# Tuning a minibinder against a MarR family regulator

The target is a MarR family winged helix-turn-helix transcriptional regulator from Nonomuraea.

Target sequence: MVEGLGHDEQRAWQGLLAVMLVGIPQVERTFRAYGLVHIEYGLLNTLTAGPLRLSDLATLGNVSISRLSHRVSKLVERGYVRLRPDENDGRASVAEITPEGRAVITAIAPDHARALREVLFDHLSPEQVAALADAMQSVGAKLGACMADDRGREGHDPIGCG

Starting minibinder: SLKELRKILLEAMRAYIKKNGFDKMSIAEASEPAYRALQMVFAYMDANGFIVSPEEKEAAYEIINRIEDELEEELKEAQQ

This is the structural model for those sequences.
């Protein structure tokens, strides 16, 4: 962006784009080794915090209900998720992670952390990581805290918050 | 039209699979840009005053789901 942003804002934005466009695909390859696409990893990770209605999962991840339902059905086929009717509305479905789904998330965790370090954190000093954490917390709080909706559960990556 | 949309999406997803391999993983990965493309089309239509109902949008997304399932059936048959 040549206009509208100052010099440091342009550099920061370009760095964020590089992480998103170049770095994240590398991280996504760790999911592929376990037979998962990124949205499936996000769904399983979110469900480690407890069962959720499909509509709530779709809203939380900012994805269409058709896409979400289809991905969930593939996870059910794999034995990672099970569906049950909602107690208060039998037409609504509640998704719940299975022990097999928890096991795959646990298995991915070291590889996911290593990939994030290789792409991002290994290139930063500890002071830069702390500053980045502070900056991203400020932005996340402003954006309605999609990341913070994971409260009550620790260590979970959220479904993408569009 | 939805028929033309299906044709374009199917061609794109097959091109991805041809490049990346015919397996369940590549089929699932091919669907991701297809969903993104639909989101962009609906945003463009909204910006030009063509109101698309939520039900119509979901029906269009369902086309991608069906293509993925059809490609998975093709894979199963090829492996038999």
């Amino acid at each position: 962006m040549v206009e509208g942003l100052g010099h440091d804002e342009q550099r920061a934005w370009q760095g964020l784009l590089a992480v998103m466009l170049v770095g994240i695909p590398q991280v996504e390859r760790t999911f592929r080794a376990y037979g998962l696409v990124h949205i499936e990893y996000g769904l399983l990770n979110t469900l480690t915090a407890g069962p959720l209605r499909l509509s709530d999962l779709a809203t939380l991840g900012n994805v269409s209900i058709s896409r979400l339902s289809h991905r969930v059905s593939k996870l059910v086929e794999r034995g990672y998720v099970r569906l049950r009717p909602d107690e208060n509305d039998g037409r609504a479905s509640v998704a719940e992670i299975t022990p097999e789904g928890r096991a795959v998330i646990t298995a991915i965790a070291p590889d996911h952390a290593r990939a994030l370090r290789e792409v991002l954190f290994d290139h930063l000093s500890p002071e830069q990581v702390a500053a980045l954490a502070d900056a991203m917390q400020s932005v996340g709080a402003k954006l309605g805290a999609c990341m913070a909706d994971d409260r009550g559960r620790e260590g979970h990556d959220p479904i993408g918050c569009g | 039209s939805l028929k033309e949309l299906r044709k374009i999406l199917l061609e794109a997803m097959r091109a991805y699979i041809k490049k990346n391999g015919f397996d369940k993983m590549s089929i699932a990965e091919a669907s991701e840009p297809a969903y993104r493309a639909l989101q962009m089309v609906f945003a463009y239509m909204d910006a030009n005053g063509f109101i698309v109902s939520p039900e119509e949008k979901e029906a269009a997304y369902e086309i991608i789901n069906r293509i993925e399932d059809e490609l998975e059936e093709e894979l199963k048959e090829a492996q038999q």

All structures and outcomes described here were computed, and none was measured.

## Contacts with the target's loops

In round 1, the M25V mutation raised predicted affinity over the starting design. On binder helix 2, M25 had lain against target R32, G35, L36 and V37, whereas valine touched only R32 and G35. Binder D23 gained a salt bridge to target R32, and binder S26 a hydrogen bond to it. The shorter side chain may have let these polar neighbors approach the arginine. This variant became the parent sequence.

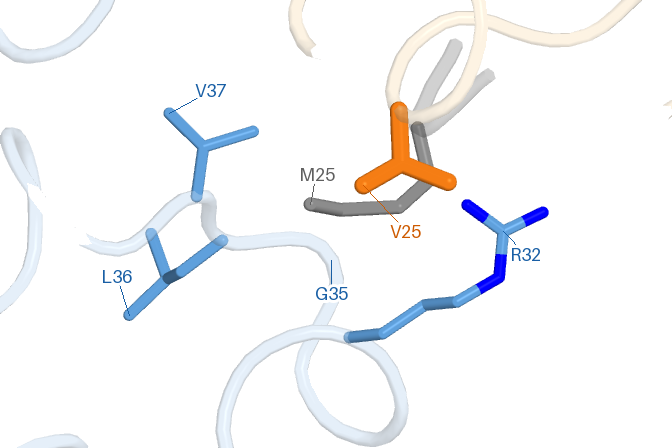
M25V beside target R32, G35, L36 and V37, with the old side chain gray, the new one orange and target residues blue. In every panel, a dashed line is a polar contact in that particular model; the discussion ignores those that don't recur across predictions.

With Y61W in round 2, the binder's modelled hold on the target loosened. On binder helix 3, tyrosine had rested against target S64. Tryptophan also reached target S66, which gained hydrogen bonds from binder E62 and N65. These added contacts did not explain the decline, and Y61 stayed.

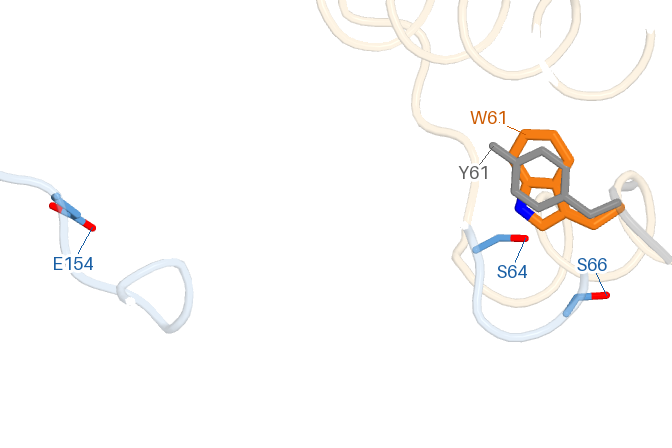
Y61W with target S64, S66 and E154.

Carrying Q39K in round 3, the binder was predicted to interact more strongly than the parent sequence. Lysine, on helix 2, kept glutamine's hydrogen bond to the backbone of target N62. Elsewhere, binder S31 gained a hydrogen bond to target R71, and binder Y61 settled against target R67. The benefit may therefore have come from a small shift across the interface. Q39K joined M25V in the parent sequence.

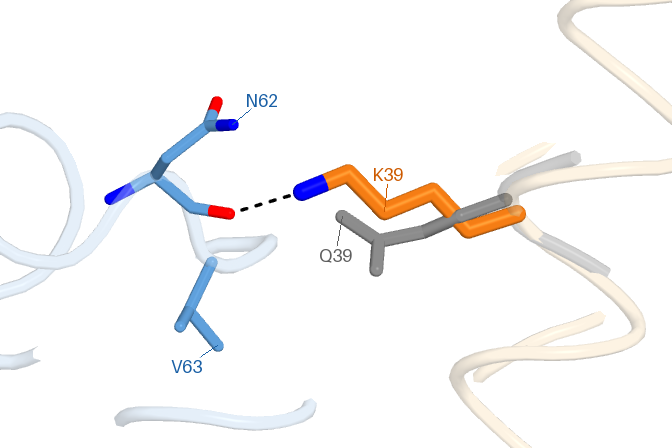
Q39K with target N62 and V63.

## Facing the target from V63 to K74

With E72F in round 4, the design likely ranked below the parent sequence as a binder. E72, on helix 3, had formed a salt bridge with target K74 while sitting near the like charge of target E77. Phenylalanine merely leaned on K74, and binder Y61 lost its packing with target R67, as did binder N65 a hydrogen bond to target H70. The salt bridge seemed to be worth more than relief from repulsion, and E72 was kept.

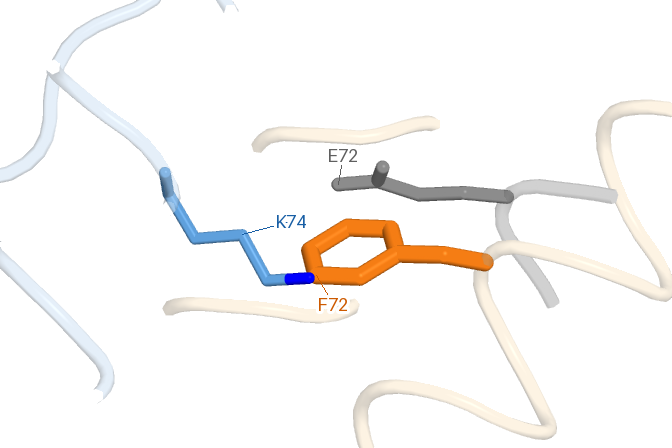
E72F with target K74.

For the N65I variant in round 5, predicted affinity fell. From helix 3, asparagine had hydrogen-bonded to the target's S66 backbone and to R67 and H70. Isoleucine, similar in size but nonpolar, only packed against S66 and H70. Binder S31 also lost its bonds to target R67 and R71, and binder Y35 its contact with target V63. Packing apparently could not replace the amide's hydrogen bonds, so N65 remained.

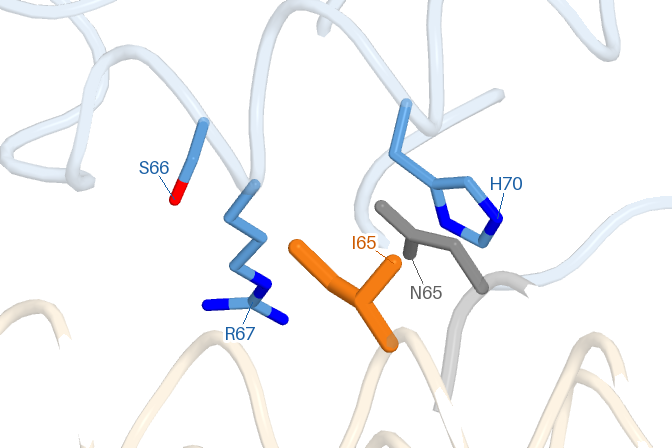
N65I with target S66, R67 and H70.

With E62R in round 6, the computed hold on the target was essentially unchanged. Glutamate, on helix 3, had rested on target S66, while arginine only grazed it. That contact appeared dispensable, but the mutation offered no advantage and was not adopted.

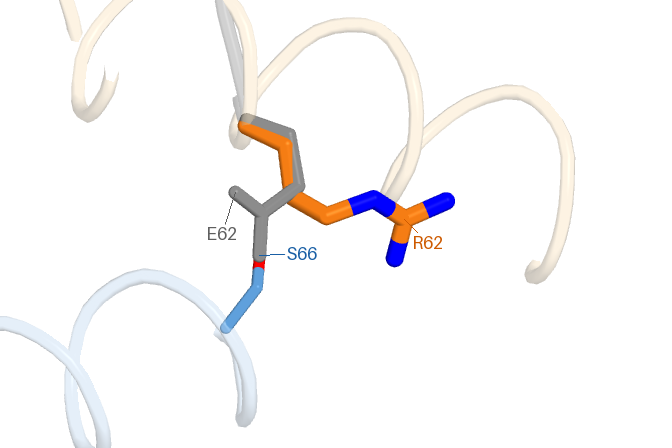
E62R with target S66.

Carrying Y35M in round 7, the binder was expected to interact far more weakly than the parent sequence. Y35, on helix 2, had packed against target V63, S64 and R67 and hydrogen-bonded to the S64 backbone. With methionine, no reliable binding arrangement emerged. A flexible side chain without a ring or hydroxyl probably could not supply that combination of broad packing and polar anchoring. Y35 was retained.

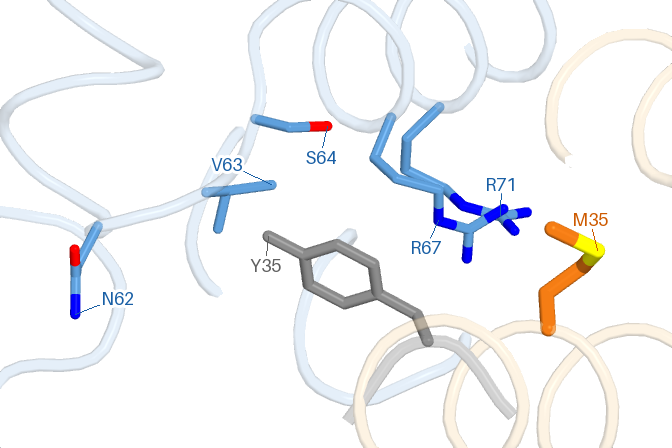
The Y35M variant laid onto the earlier design's pose, with target N62, V63, S64, R67 and R71.

With E72P in round 8, the design likely fell far below the parent sequence as a binder, and its placement on the target became uncertain. Like phenylalanine, proline could not form the salt bridge to target K74. It also lacks a backbone NH and may have distorted helix 3, which would account for the larger penalty. The mutation was dropped.

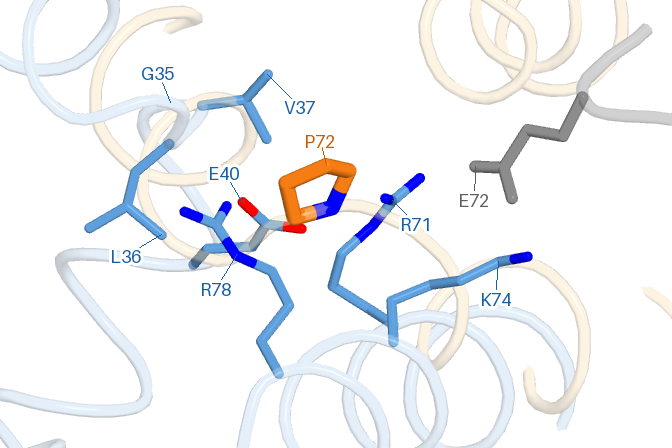
The E72P variant laid onto the earlier design's pose, with target G35, L36, V37, E40, R71, K74 and R78.

For the E62K variant in round 9, modelled affinity declined. Lysine still lay against target S66, but binder S31 lost its bond to target R71, and binder Y35 lost both its packing on target V63 and its bond to the S64 backbone. Since arginine had been tolerated here, positive charge alone could not explain the result, though the disturbance around Y35 might. E62 stayed.

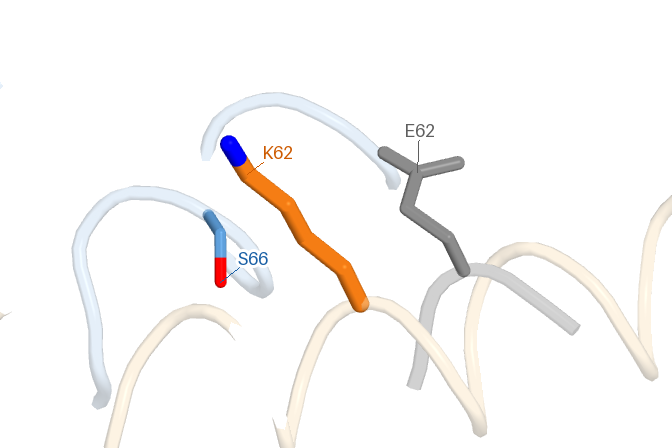
E62K with target S66.

## Along binder helix 2

With E32A in round 10, the predicted hold loosened. Glutamate had made a salt bridge with target R67, which alanine scarcely reached. Binder E29 also slipped off target V37, and binder S31 lost its bond to target R71. An acidic side chain evidently suited this arginine-rich patch, and E32 was kept.

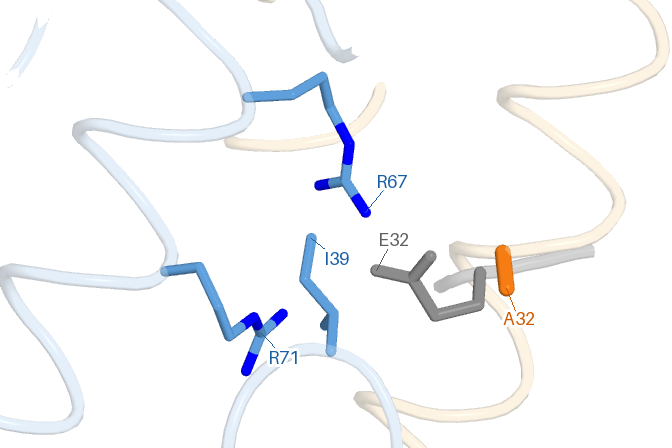
E32A with target I39, R67 and R71.

Carrying V25A in round 11, the binder formed a weaker computed interaction than the parent sequence. Alanine still touched target R32 but no longer reached G35, and binder Y61 came away from target R67. Together with round 1, this suggested a preferred size, with methionine too long and alanine too short. Valine remained.

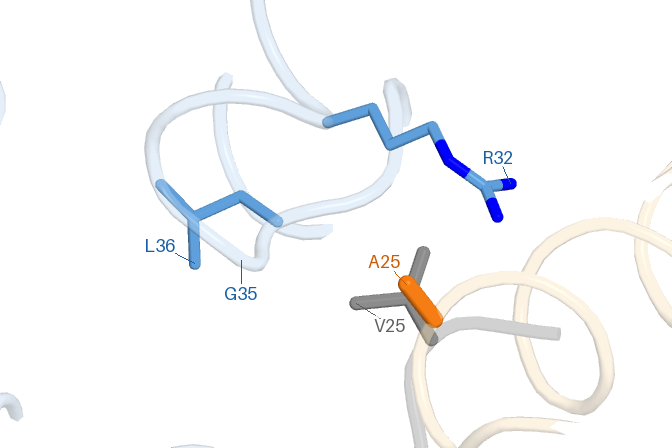
V25A with target R32, G35 and L36.

With S31Y in round 12, the design likely ranked far below the parent sequence, and no dependable complex was predicted. Serine had hydrogen-bonded to target R67 and R71. Tyrosine also has a hydroxyl, but carries it at the end of a large ring that probably did not fit beside these arginines. The mutation was discarded.

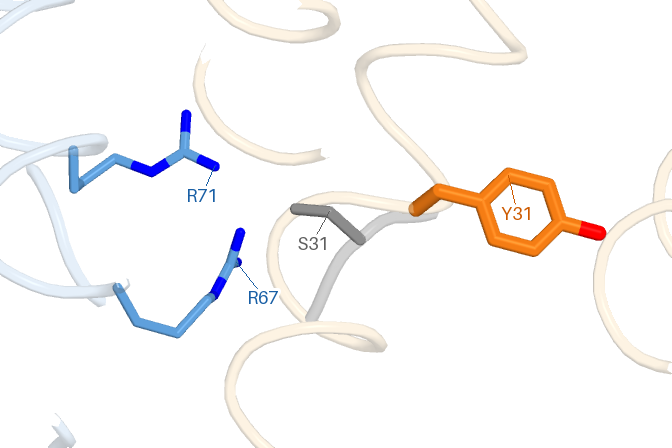
The S31Y variant laid onto the earlier design's pose, with target R67 and R71.

## In and around the S64 to H70 patch

For the N65S variant in round 13, predicted affinity dropped sharply, and the binder could not be placed with confidence. Serine was polar but probably too short to link the target's S66 backbone, R67 and H70 as asparagine had. Isoleucine had at least preserved some packing, so the position seemed to need both reach and hydrogen bonding. N65 was again retained.

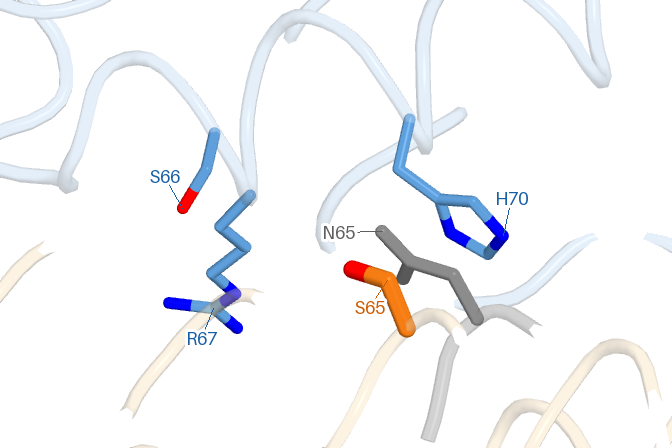
N65S with target S66, R67 and H70.

With I64Q in round 14, the modelled hold loosened greatly. Isoleucine, on helix 3, had only brushed target R67, and glutamine made no consistent target contact. So small a change in contacts did not explain the loss. The hydrophobic side chain may instead have supported the binder's own helix packing, and it was kept.

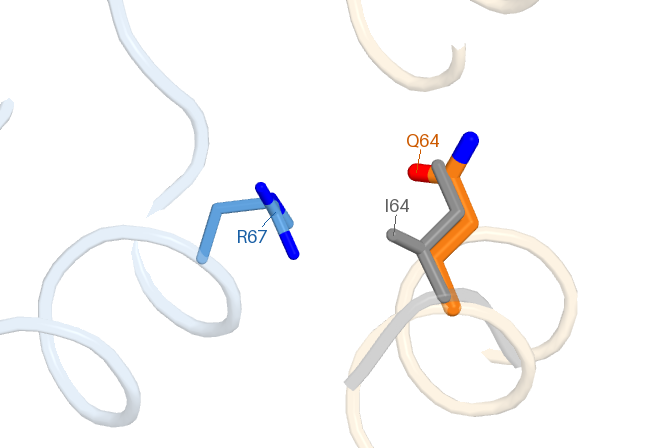
I64Q with target R67.

Carrying P33E in round 15, the binder was predicted to interact far more strongly than the parent sequence. Neither proline nor glutamate at this helix 2 position touched the target consistently. Binder S31 even lost its bond to target R71, and binder Y35 its packing on target S64, so these changes did not explain the gain. Removing proline may have steadied the helix carrying S31, E32 and Y35, and the negative charge may have complemented the target's arginines. P33E entered the parent sequence.

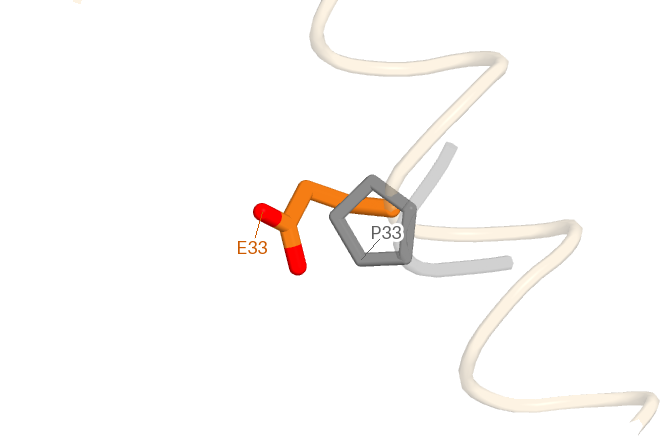
P33E, with no target residue close enough to be drawn.

With E58H in round 16, the design likely ranked below the parent sequence as a binder. From helix 3, glutamate had hydrogen-bonded to target S64 and S66 and to the backbone of I65 and S66. Histidine only skimmed S66, and binder E62 traded its packing on that serine for a hydrogen bond. A carboxylate is well suited to accepting bonds at the start of a helix, as here on the target, and histidine apparently could not substitute. E58 stayed.

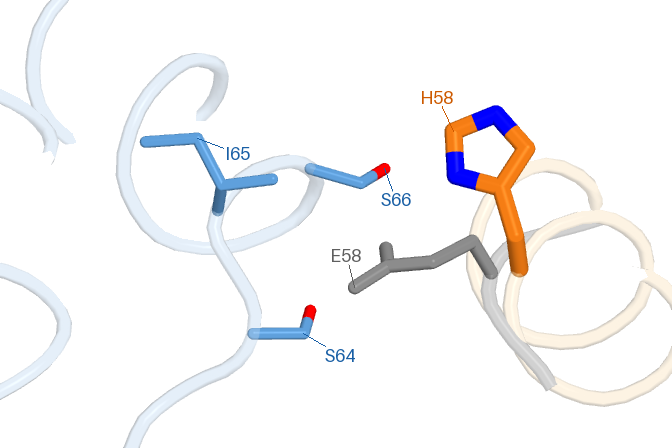
E58H with target S64, I65 and S66.

## The interface as a whole

The best design combined M25V, P33E and Q39K. It had a confidently modelled interface and was predicted to bind far better than the starting design.

Final minibinder: SLKELRKILLEAMRAYIKKNGFDKVSIAEASEEAYRALKMVFAYMDANGFIVSPEEKEAAYEIINRIEDELEEELKEAQQ

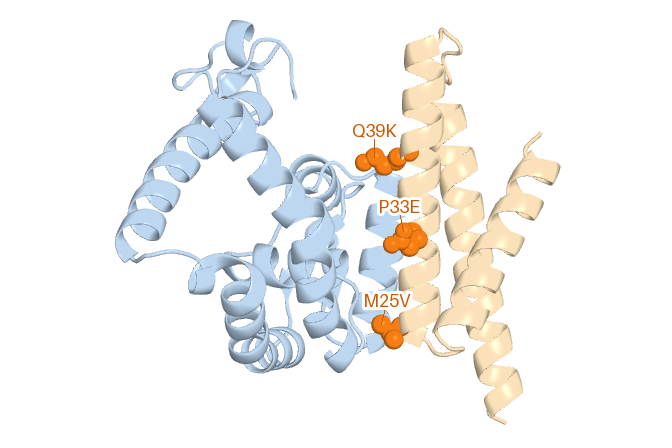
The whole final complex, with the target pale blue, the binder pale orange and side chains that differ from the start as orange spheres.

The predictions favored a largely polar binder surface, with helices 2 and 3 meeting the target from N62 to K74. Binder Y35 supplied a ring and a hydrogen bond near target V63, S64 and R67, while N65 supplied an amide reaching S66, R67 and H70. Glutamates were favored at binder position 32 opposite target R67 and R71, at 58 opposite S64 to S66, and at 72 opposite K74. Binder E29, E68 and D69 also formed salt bridges but were not varied.

Elsewhere on the binder, the predictions preferred a small serine at 31, valine at 25 against target R32 and G35, lysine at 39 and tyrosine over tryptophan at 61. Position 62 tolerated arginine but fared worse with lysine. Residues with little or no target contact mattered too, with isoleucine favored at 64 and glutamate at 33. The models argued against proline at either helical position where it was compared, bulk at 31, and giving up a well-placed hydrogen bond or salt bridge for packing alone.